# Designing a binder for a CI repressor domain protein

The target is a bacteriophage CI repressor N-terminal domain-containing protein from Idiomarinaceae.

Target sequence: MSKSKDIGLTIEQVLQYARVASGLTRDVDVANWLGLGKSALNNWRTRGTIPYKTLIPILLEKGISLDWFFASGKHLRVPETLLTHHLGKDLEERSIAYKGEPIQLSKVAETLQYIQAIFARHGVEANEANMQLFLTVYESLSIEPELRAVTLERMAATLEAHSES

Starting minibinder sequence: PSPAERMRILRQQKRTIMQILETFDAIDDVDEEVKEISRRALRGGLDKDEAVRQINEKEEIIDALEKRVIPLMNKLKRLIKEFNQ

Co-folded model of the target and the binder:
């Protein structure tokens, strides 16, 4: 309704610039990079307004130039003293978290609990077919526990993102 | 199933798991391309709006690759059911 005082950006442009700044494409990953909940970006799209109060502090903390993010190459006057961002602070990629863990007795119960926790985080139905699928992959990758953990999470995330029901 | 049929099914299961892993590897390669686009844009070596266009193109590729994992998982479910017959 307000005519705007906005700076000519849409929420979709803002979300696209967040993808560029983070080097991530999926909403859940960009939200995580921003320190926000999984559904934050979709909630913003639904509302259709740009949450400047939330974004500006995060971008400053990340070292992203607000001029780059919001001004899109517009000519900005700077104070008489030239301000530059020569520090060139790049985002350093966090490495994958991994660990090798020894197998304990009662490992079947621990494995089932582990898989069920993955299902719960991703909303995957814990039916027999899904459980057997994940157990089969778990056993097939038992020699590479880091790869196993990543693969099972990605399988669950894929089911979450592309499930028809 | 006979012992020979069980071995055939297990080989098919392993091949299907490898295809899932290969598809995730392909997604990782595209993710790295996205990170390079981001780095270029943040360094000022790529226009921000062109970076958006390139990242959107990569996102479409990632989505298509992810959608290919679903039938692989369904195939694996069928192979597991067949092995347990």
């Amino acid at each position: 309704m307000s005519k705007s005082k906005d700076i000519g950006l849409t929420i979709e442009q803002v979300l696209q610039y967040a993808r560029v700044a983070s080097g991530l494409t999926r909403d859940v990953d960009v939200a995580n990079w921003l320190g926000l909940g999984k559904s934050a970006l979709n909630n913003w799209r639904t509302r259709g307004t740009i949450p400047y109060k939330t974004l500006i502090p995060i971008l400053l903390e990340k070292g992203i130039s607000l001029d780059w993010f919001f001004a899109s190459g517009k000519h900005l006057r700077v104070p008489e003293t030239l301000l530059t961002h020569h520090l060139g602070k790049d985002l350093e990629e966090r490495s994958i978290a991994y660990k090798g863990e020894p197998i304990q007795l009662s490992k079947v119960a621990e494995t089932l609990q582990y898989i069920q926790a993955i299902f719960a985080r991703h909303g995957v139905e814990a039916n027999e077919a899904n459980m057997q699928l994940f157990l089969t992959v778990y056993e097939s990758l038992s020699i590479e526990p880091e790869l196993r953990a990543v693969t099972l999470e990605r399988m669950a995330a894929t089911l979450e993102a592309h499930s028809e029901s | 199933p006979s012992p020979a049929e069980r071995m055939r099914i297990l080989r098919q299961q392993k091949r299907t798991i490898m295809q899932i892993l290969e598809t995730f590897d392909a997604i990782d390669d595209v993710d790295e391309e996205v990170k390079e686009i981001s780095r270029r844009a943040l360094r000022g070596g790529l226009d921000k709006d062109e970076a958006v266009r390139q990242i959107n193109e990569k996102e479409e590729i990632i989505d298509a690759l992810e959608k290919r994992v679903i039938p692989l998982m369904n195939k694996l479910k069928r192979l597991i059911k067949e092995f347990n017959q």

Nothing here was measured; all structures and binding effects are computed predictions.

## Variant 1

The binder's first-helix F24 packs against target T151, R154 and M155; its second-helix I55 touches target R19 and V20. Is predicted binding gained or reduced with F to R at position 24 and I to D at 55?

Reduced. The binder shifts, R24 pairs with target E139, and D55 only grazes its neighbors. Charges probably suit these packing sites poorly. The starting design remains the incumbent.

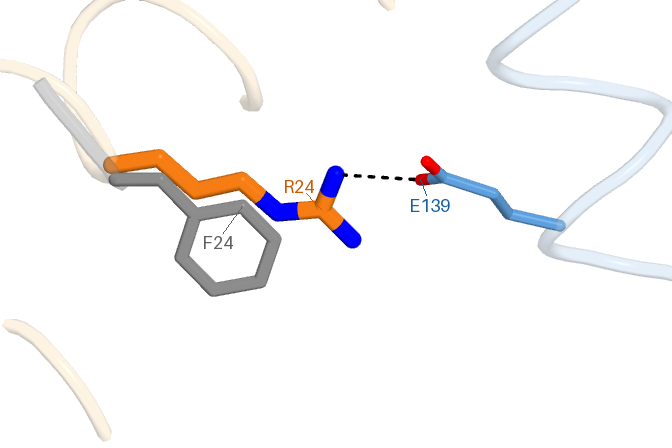
F to R at 24 near target E139, with the old binder overlaid on the new pose (old side chain gray, new orange, target blue). Dashes in these pictures mark polar contacts in a single prediction; a bond that most other predictions lack is treated as absent in the text.

## Variant 2

Besides F24's contacts, second-helix V52 touches target Q16 and Y17, and M73 touches target L133, M155, T158 and L159. Good or bad for predicted binding: F to L at position 24, V to M at 52 and M to R at 73?

Bad. The binder moves, L24 and R73 disengage, and M52 keeps only Q16. Arginine plausibly clashes with that largely hydrophobic patch.

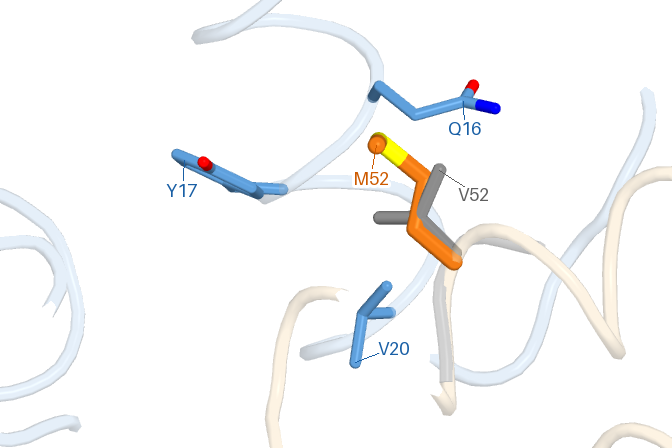
V to M at 52 near target Q16, Y17 and V20, with the old binder overlaid on the new pose.

## Variant 3

First-helix L42 rests on target A21 and W68; second-helix N56 grazes target Q16 and R19. What is the expected affinity change for L to G at position 42 and N to L at 56?

None to speak of, so the incumbent stays. G42 loses its packing and L56 merely brushes Q16, suggesting neither site is essential.

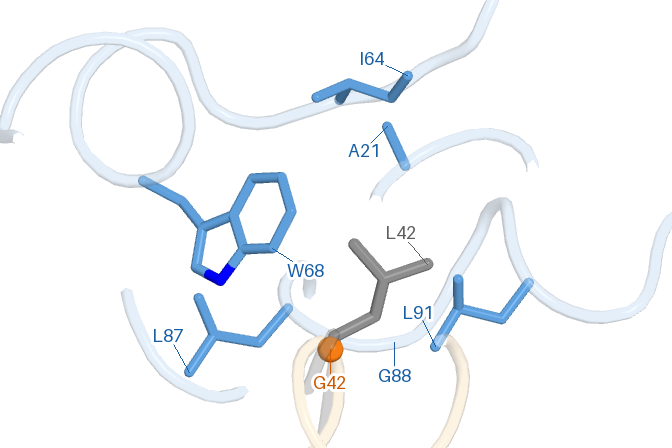
L to G at 42 near target A21, I64 and W68.

## Variant 4

First-helix I27 grazes target R154. Second-helix K48 hydrogen-bonds to target S72 and the W68 and F69 backbone, and D49 to target Y17. With I to V at position 27, K to L at 48 and D to I at 49, does the modelled binder hold more tightly?

Seemingly not; its grip loosens drastically, leaving no reliable placement. Hydrocarbon side chains cannot make those hydrogen bonds, a likely cause.

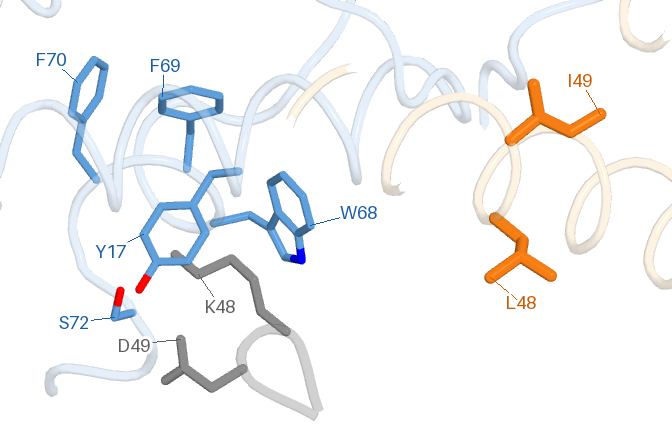
K to L at 48 and D to I at 49, overlaid on the earlier pose near target Y17, W68 and S72.

## Variant 5

F24 packs beside target R154, and second-helix D63 grazes target H162. Is predicted binding gained or reduced with F to M at position 24 and D to H at 63?

Neither; it's about unchanged. H63 leans on H162. M24 keeps R154 and M155, apparently standing in for the ring.

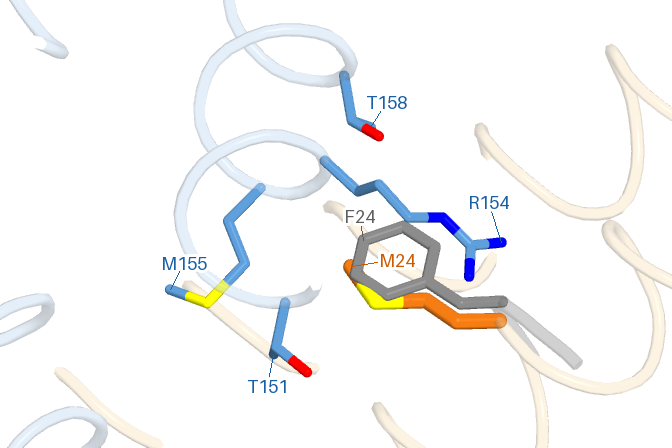
F to M at 24 near target T151, R154 and M155.

## Variant 6

F24 and M73 both touch target M155. Good or bad for predicted binding: F to M at position 24 and M to L at 73?

Neither good nor bad. M24 again packs, and L73 retains target L133, M155 and L159. Staying hydrophobic seems sufficient at 73.

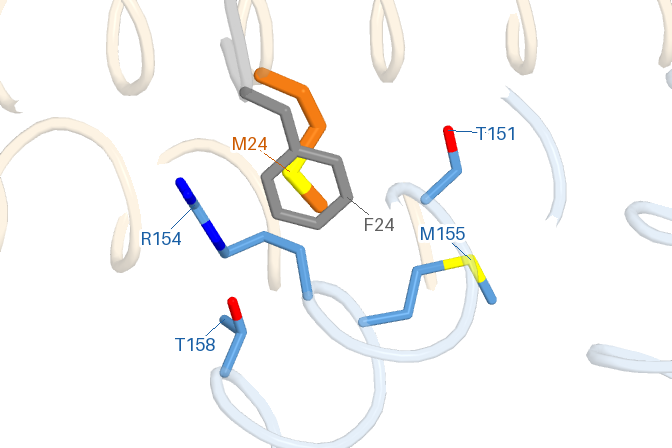
F to M at 24 beside target R154, M155 and T158.

## Variant 7

First-helix K35 forms a salt bridge with target E93, S38 hydrogen-bonds to the backbone of target V20 and G23, and M73 fills its hydrophobic patch. What is the expected affinity change for K to I at position 35, S to A at 38 and M to Q at 73?

A large decrease, with no dependable pose. Losing the charge, losing the hydroxyl or making 73 polar could each contribute.

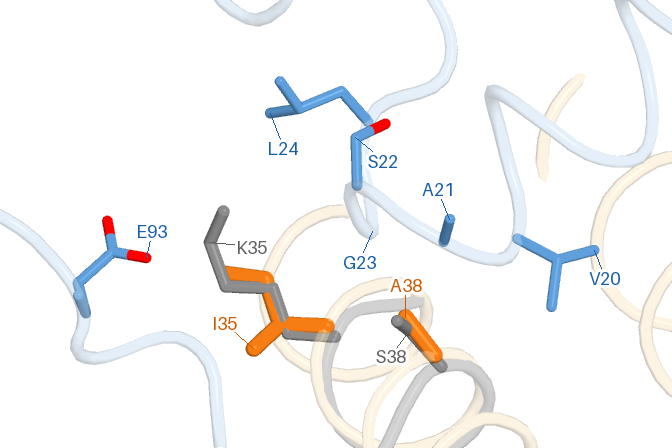
K to I at 35 and S to A at 38, overlaid on the earlier pose near target V20, G23 and E93.

## Variant 8

First-helix I17 touches target V137; second-helix I62 and D63 graze target T25 and H162, respectively. With I to L at position 17, I to H at 62 and D to E at 63, does the modelled binder hold more tightly?

Seemingly not; its grip stays similar. L17 adds target L141, while H62 and E63 reach target R26. Lost packing by binder F24 and I70 may offset this.

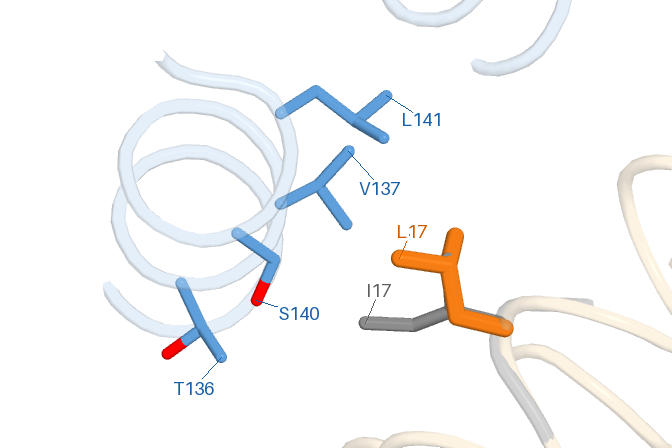
I to L at 17 near target V137 and L141.

## Variant 9

K48 bonds around target W68; second-helix E66 pairs with target R26 and hydrogen-bonds to H162. Is predicted binding gained or reduced with K to R at position 48 and E to D at 66?

Gained, and this variant becomes the incumbent. R48 hydrogen-bonds to target Y17 and the W68 and A71 backbone; D66 bonds to T158 and H162. Arginine's broad donor group and aspartate's shorter reach may both help.

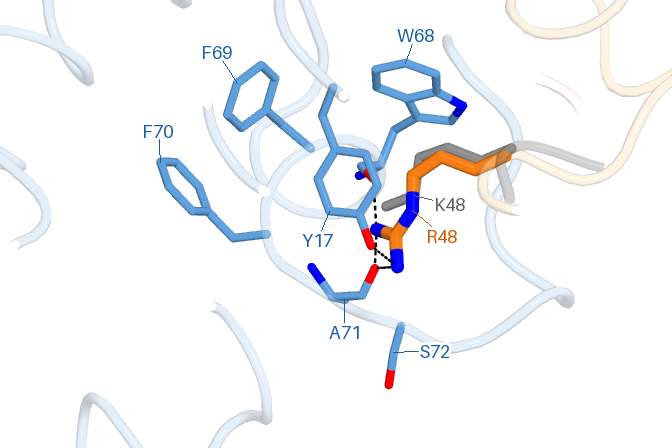
K to R at 48 near target Y17, W68 and A71.

## Variant 10

First-helix Q13 grazes target T136; second-helix E59 and K67 now touch target T25 and H162, respectively. Good or bad for predicted binding: Q to R at position 13, E to D at 59 and K to H at 67?

Bad. D59 gains a salt bridge to target R19, and the others keep their partners. The contacts don't explain the decline.

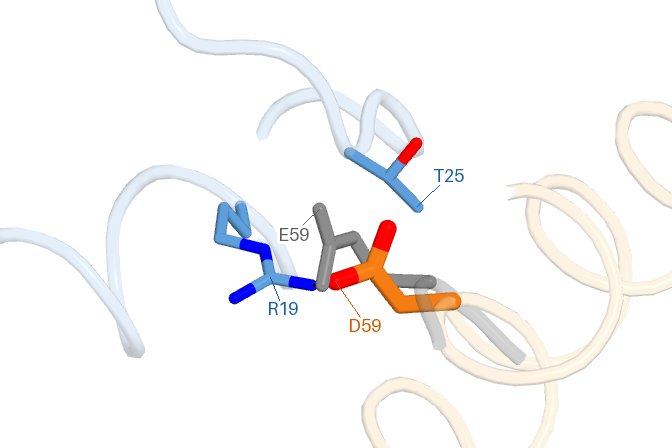
E to D at 59 near target R19 and T25.

## Variant 11

First-helix L21 nestles against target L141, L147 and T151; K35 now only skims target G23. What is the expected affinity change for L to W at position 21 and K to R at 35?

A decrease. R35 remains peripheral, and W21 keeps only L147, suggesting tryptophan is too bulky.

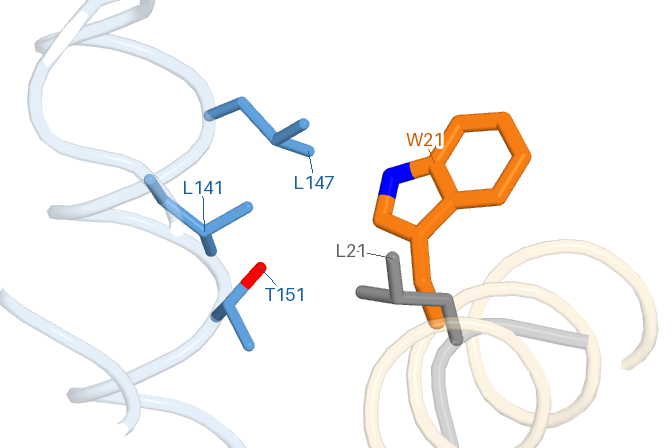
L to W at 21 near target L141, L147 and T151.

## Variant 12

D49 bonds to target Y17, I55 touches target V20, and E59 touches target T25. With D to E at position 49, I to V at 55 and E to D at 59, does the modelled binder hold more tightly?

Seemingly yes, making this the incumbent. E49 adds packing against Y17, V55 reaches target R19, and D59 forms a salt bridge with it. The fit probably tightens collectively, since D59 also appeared in unsuccessful variant 10.

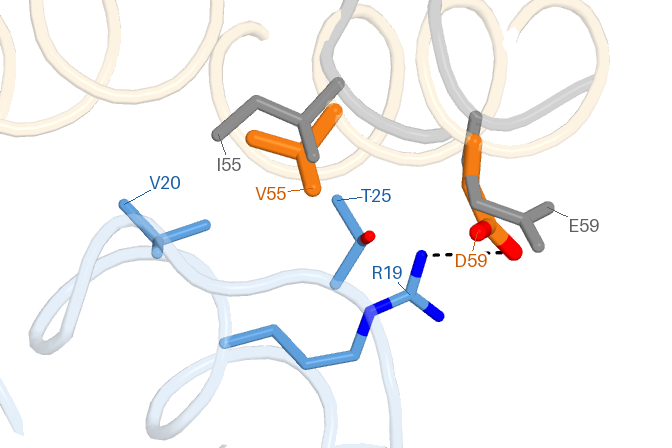
I to V at 55 and E to D at 59 near target R19, V20 and T25.

## Variant 13

First-helix M18 has no lasting target contact; N56 now hydrogen-bonds to target R19. Is predicted binding gained or reduced with M to A at position 18 and N to D at 56?

Reduced. D56 pairs with R19, but binder A41 loses its backbone bond to target W68. The cause is unclear.

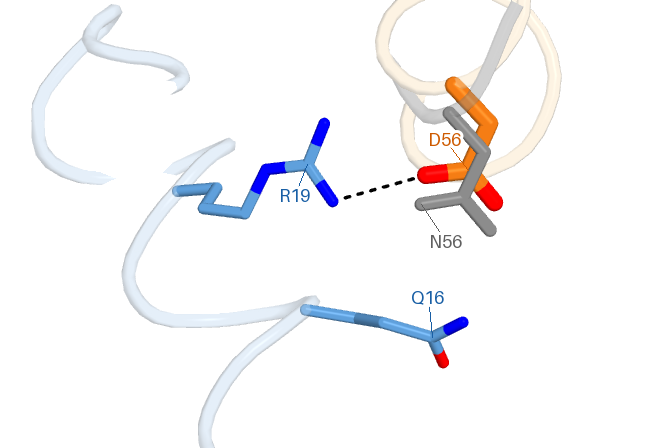
N to D at 56 near target Q16 and R19.

## Variant 14

First-helix D28 forms a salt bridge with target R154; second-helix N84 brushes target Q132. Good or bad for predicted binding: D to Y at position 28 and N to V at 84?

Bad. Neither newcomer engages, and F24's backbone bond to R154 disappears. The acid probably helped position that arginine.

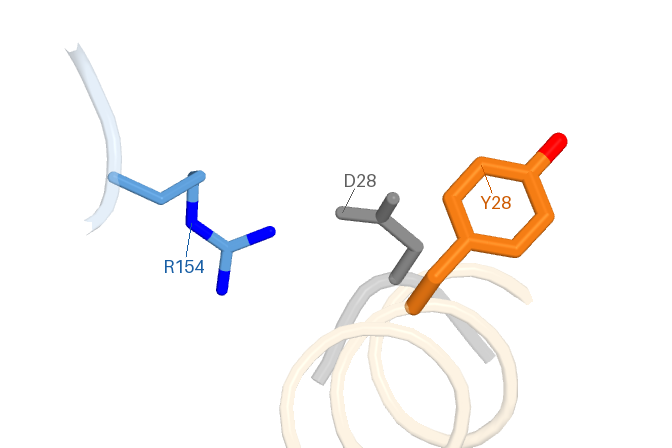
D to Y at 28 near target R154.

## Variant 15

N56 bonds to target R19, while second-helix E60 and K75 lack steady partners. What is the expected affinity change for N to D at position 56, E to A at 60 and K to R at 75?

None to speak of. D56 again pairs with R19; the others stay unengaged. This hints that M18's replacement caused variant 13's decline.

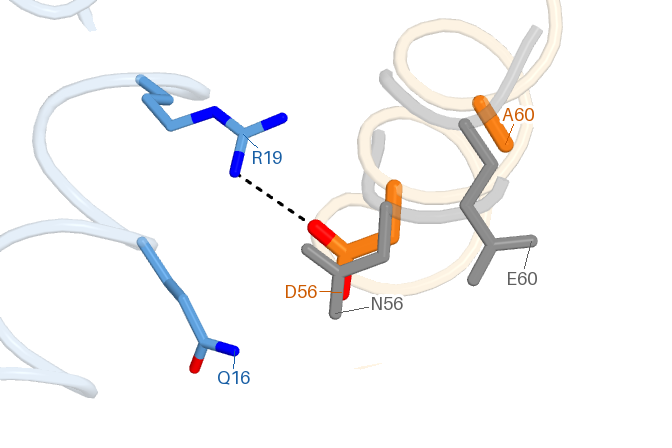
N to D at 56 and E to A at 60 near target Q16 and R19.

## Variant 16

L21 sits against target L141, L147 and T151; first-helix R39 has no regular partner. With L to F at position 21 and R to K at 39, does the modelled binder hold more tightly?

Seemingly not; its grip loosens. F21 keeps those neighbors and K39 skims target D90. The contacts offer no explanation, though aromatic bulk may again fit poorly.

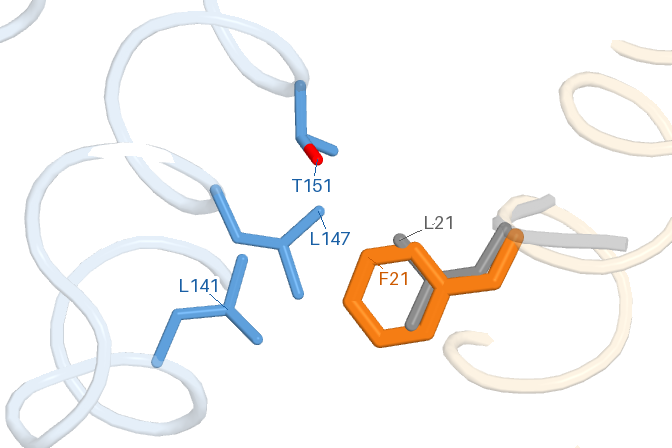
L to F at 21 near target L141, L147 and T151.

## Variant 17

First-helix V34 touches target G23 and T25; D59 pairs with target R19. Is predicted binding gained or reduced with V to I at position 34 and D to E at 59?

Reduced. I34 keeps its neighbors, but E59 and binder V55 both lose R19. The shorter acid may suit this arrangement better.

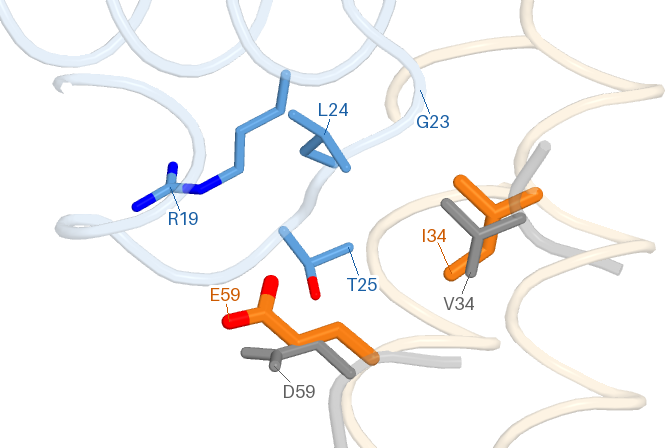
D to E at 59 and V to I at 34 near target R19, G23 and T25.

## Variant 18

D28 pairs with target R154, R39 is unengaged, and second-helix A51 touches target V20. Good or bad for predicted binding: D to E at position 28, R to Q at 39 and A to L at 51?

Very bad. E28 and L51 keep their partners and Q39 stays free, but binder A41 and L42 lose target W68. Bulkier L51 may wedge the surfaces apart.

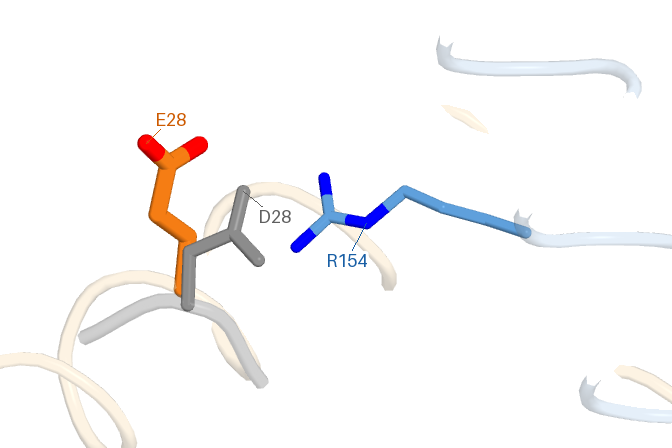
D to E at 28 near target R154.

## What this target wants

The best design is variant 12, combining R48, E49, V55, D59 and D66: PSPAERMRILRQQKRTIMQILETFDAIDDVDEEVKEISRRALRGGLDREEAVRQVNEKDEIIDALDKRVIPLMNKLKRLIKEFNQ

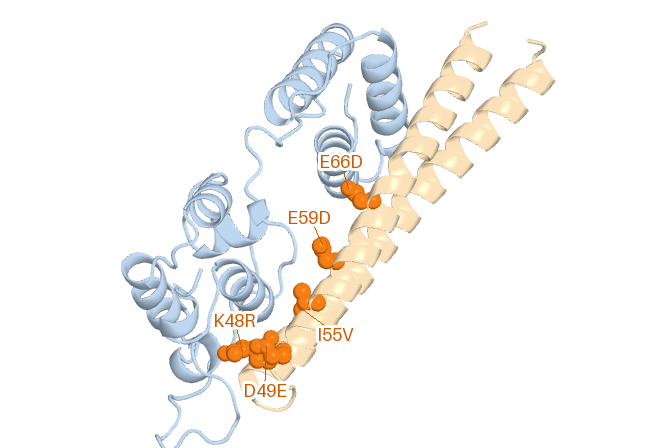
The final complex, with the target pale blue, the binder pale orange and substituted side chains as orange spheres.

The predictions favor hydrophobic binder residues against the target surface spanning L133 to L159: leucine at 21, phenylalanine or methionine at 24, and methionine or leucine at 73. They favor arginine at 48 for the backbone around target W68, serine at 38 for that near V20, and small side chains at 51 and 55 against V20. Acids suit 28, 49 and 59, facing target R154, Y17 and R19, and aspartate at 66 serves T158 and H162.

They disfavor aromatics at 21, charges at 24 or 55, polar residues at 73, and hydrocarbons at 48 and 49. Because substitutions were made in groups, each single-position preference remains an inference.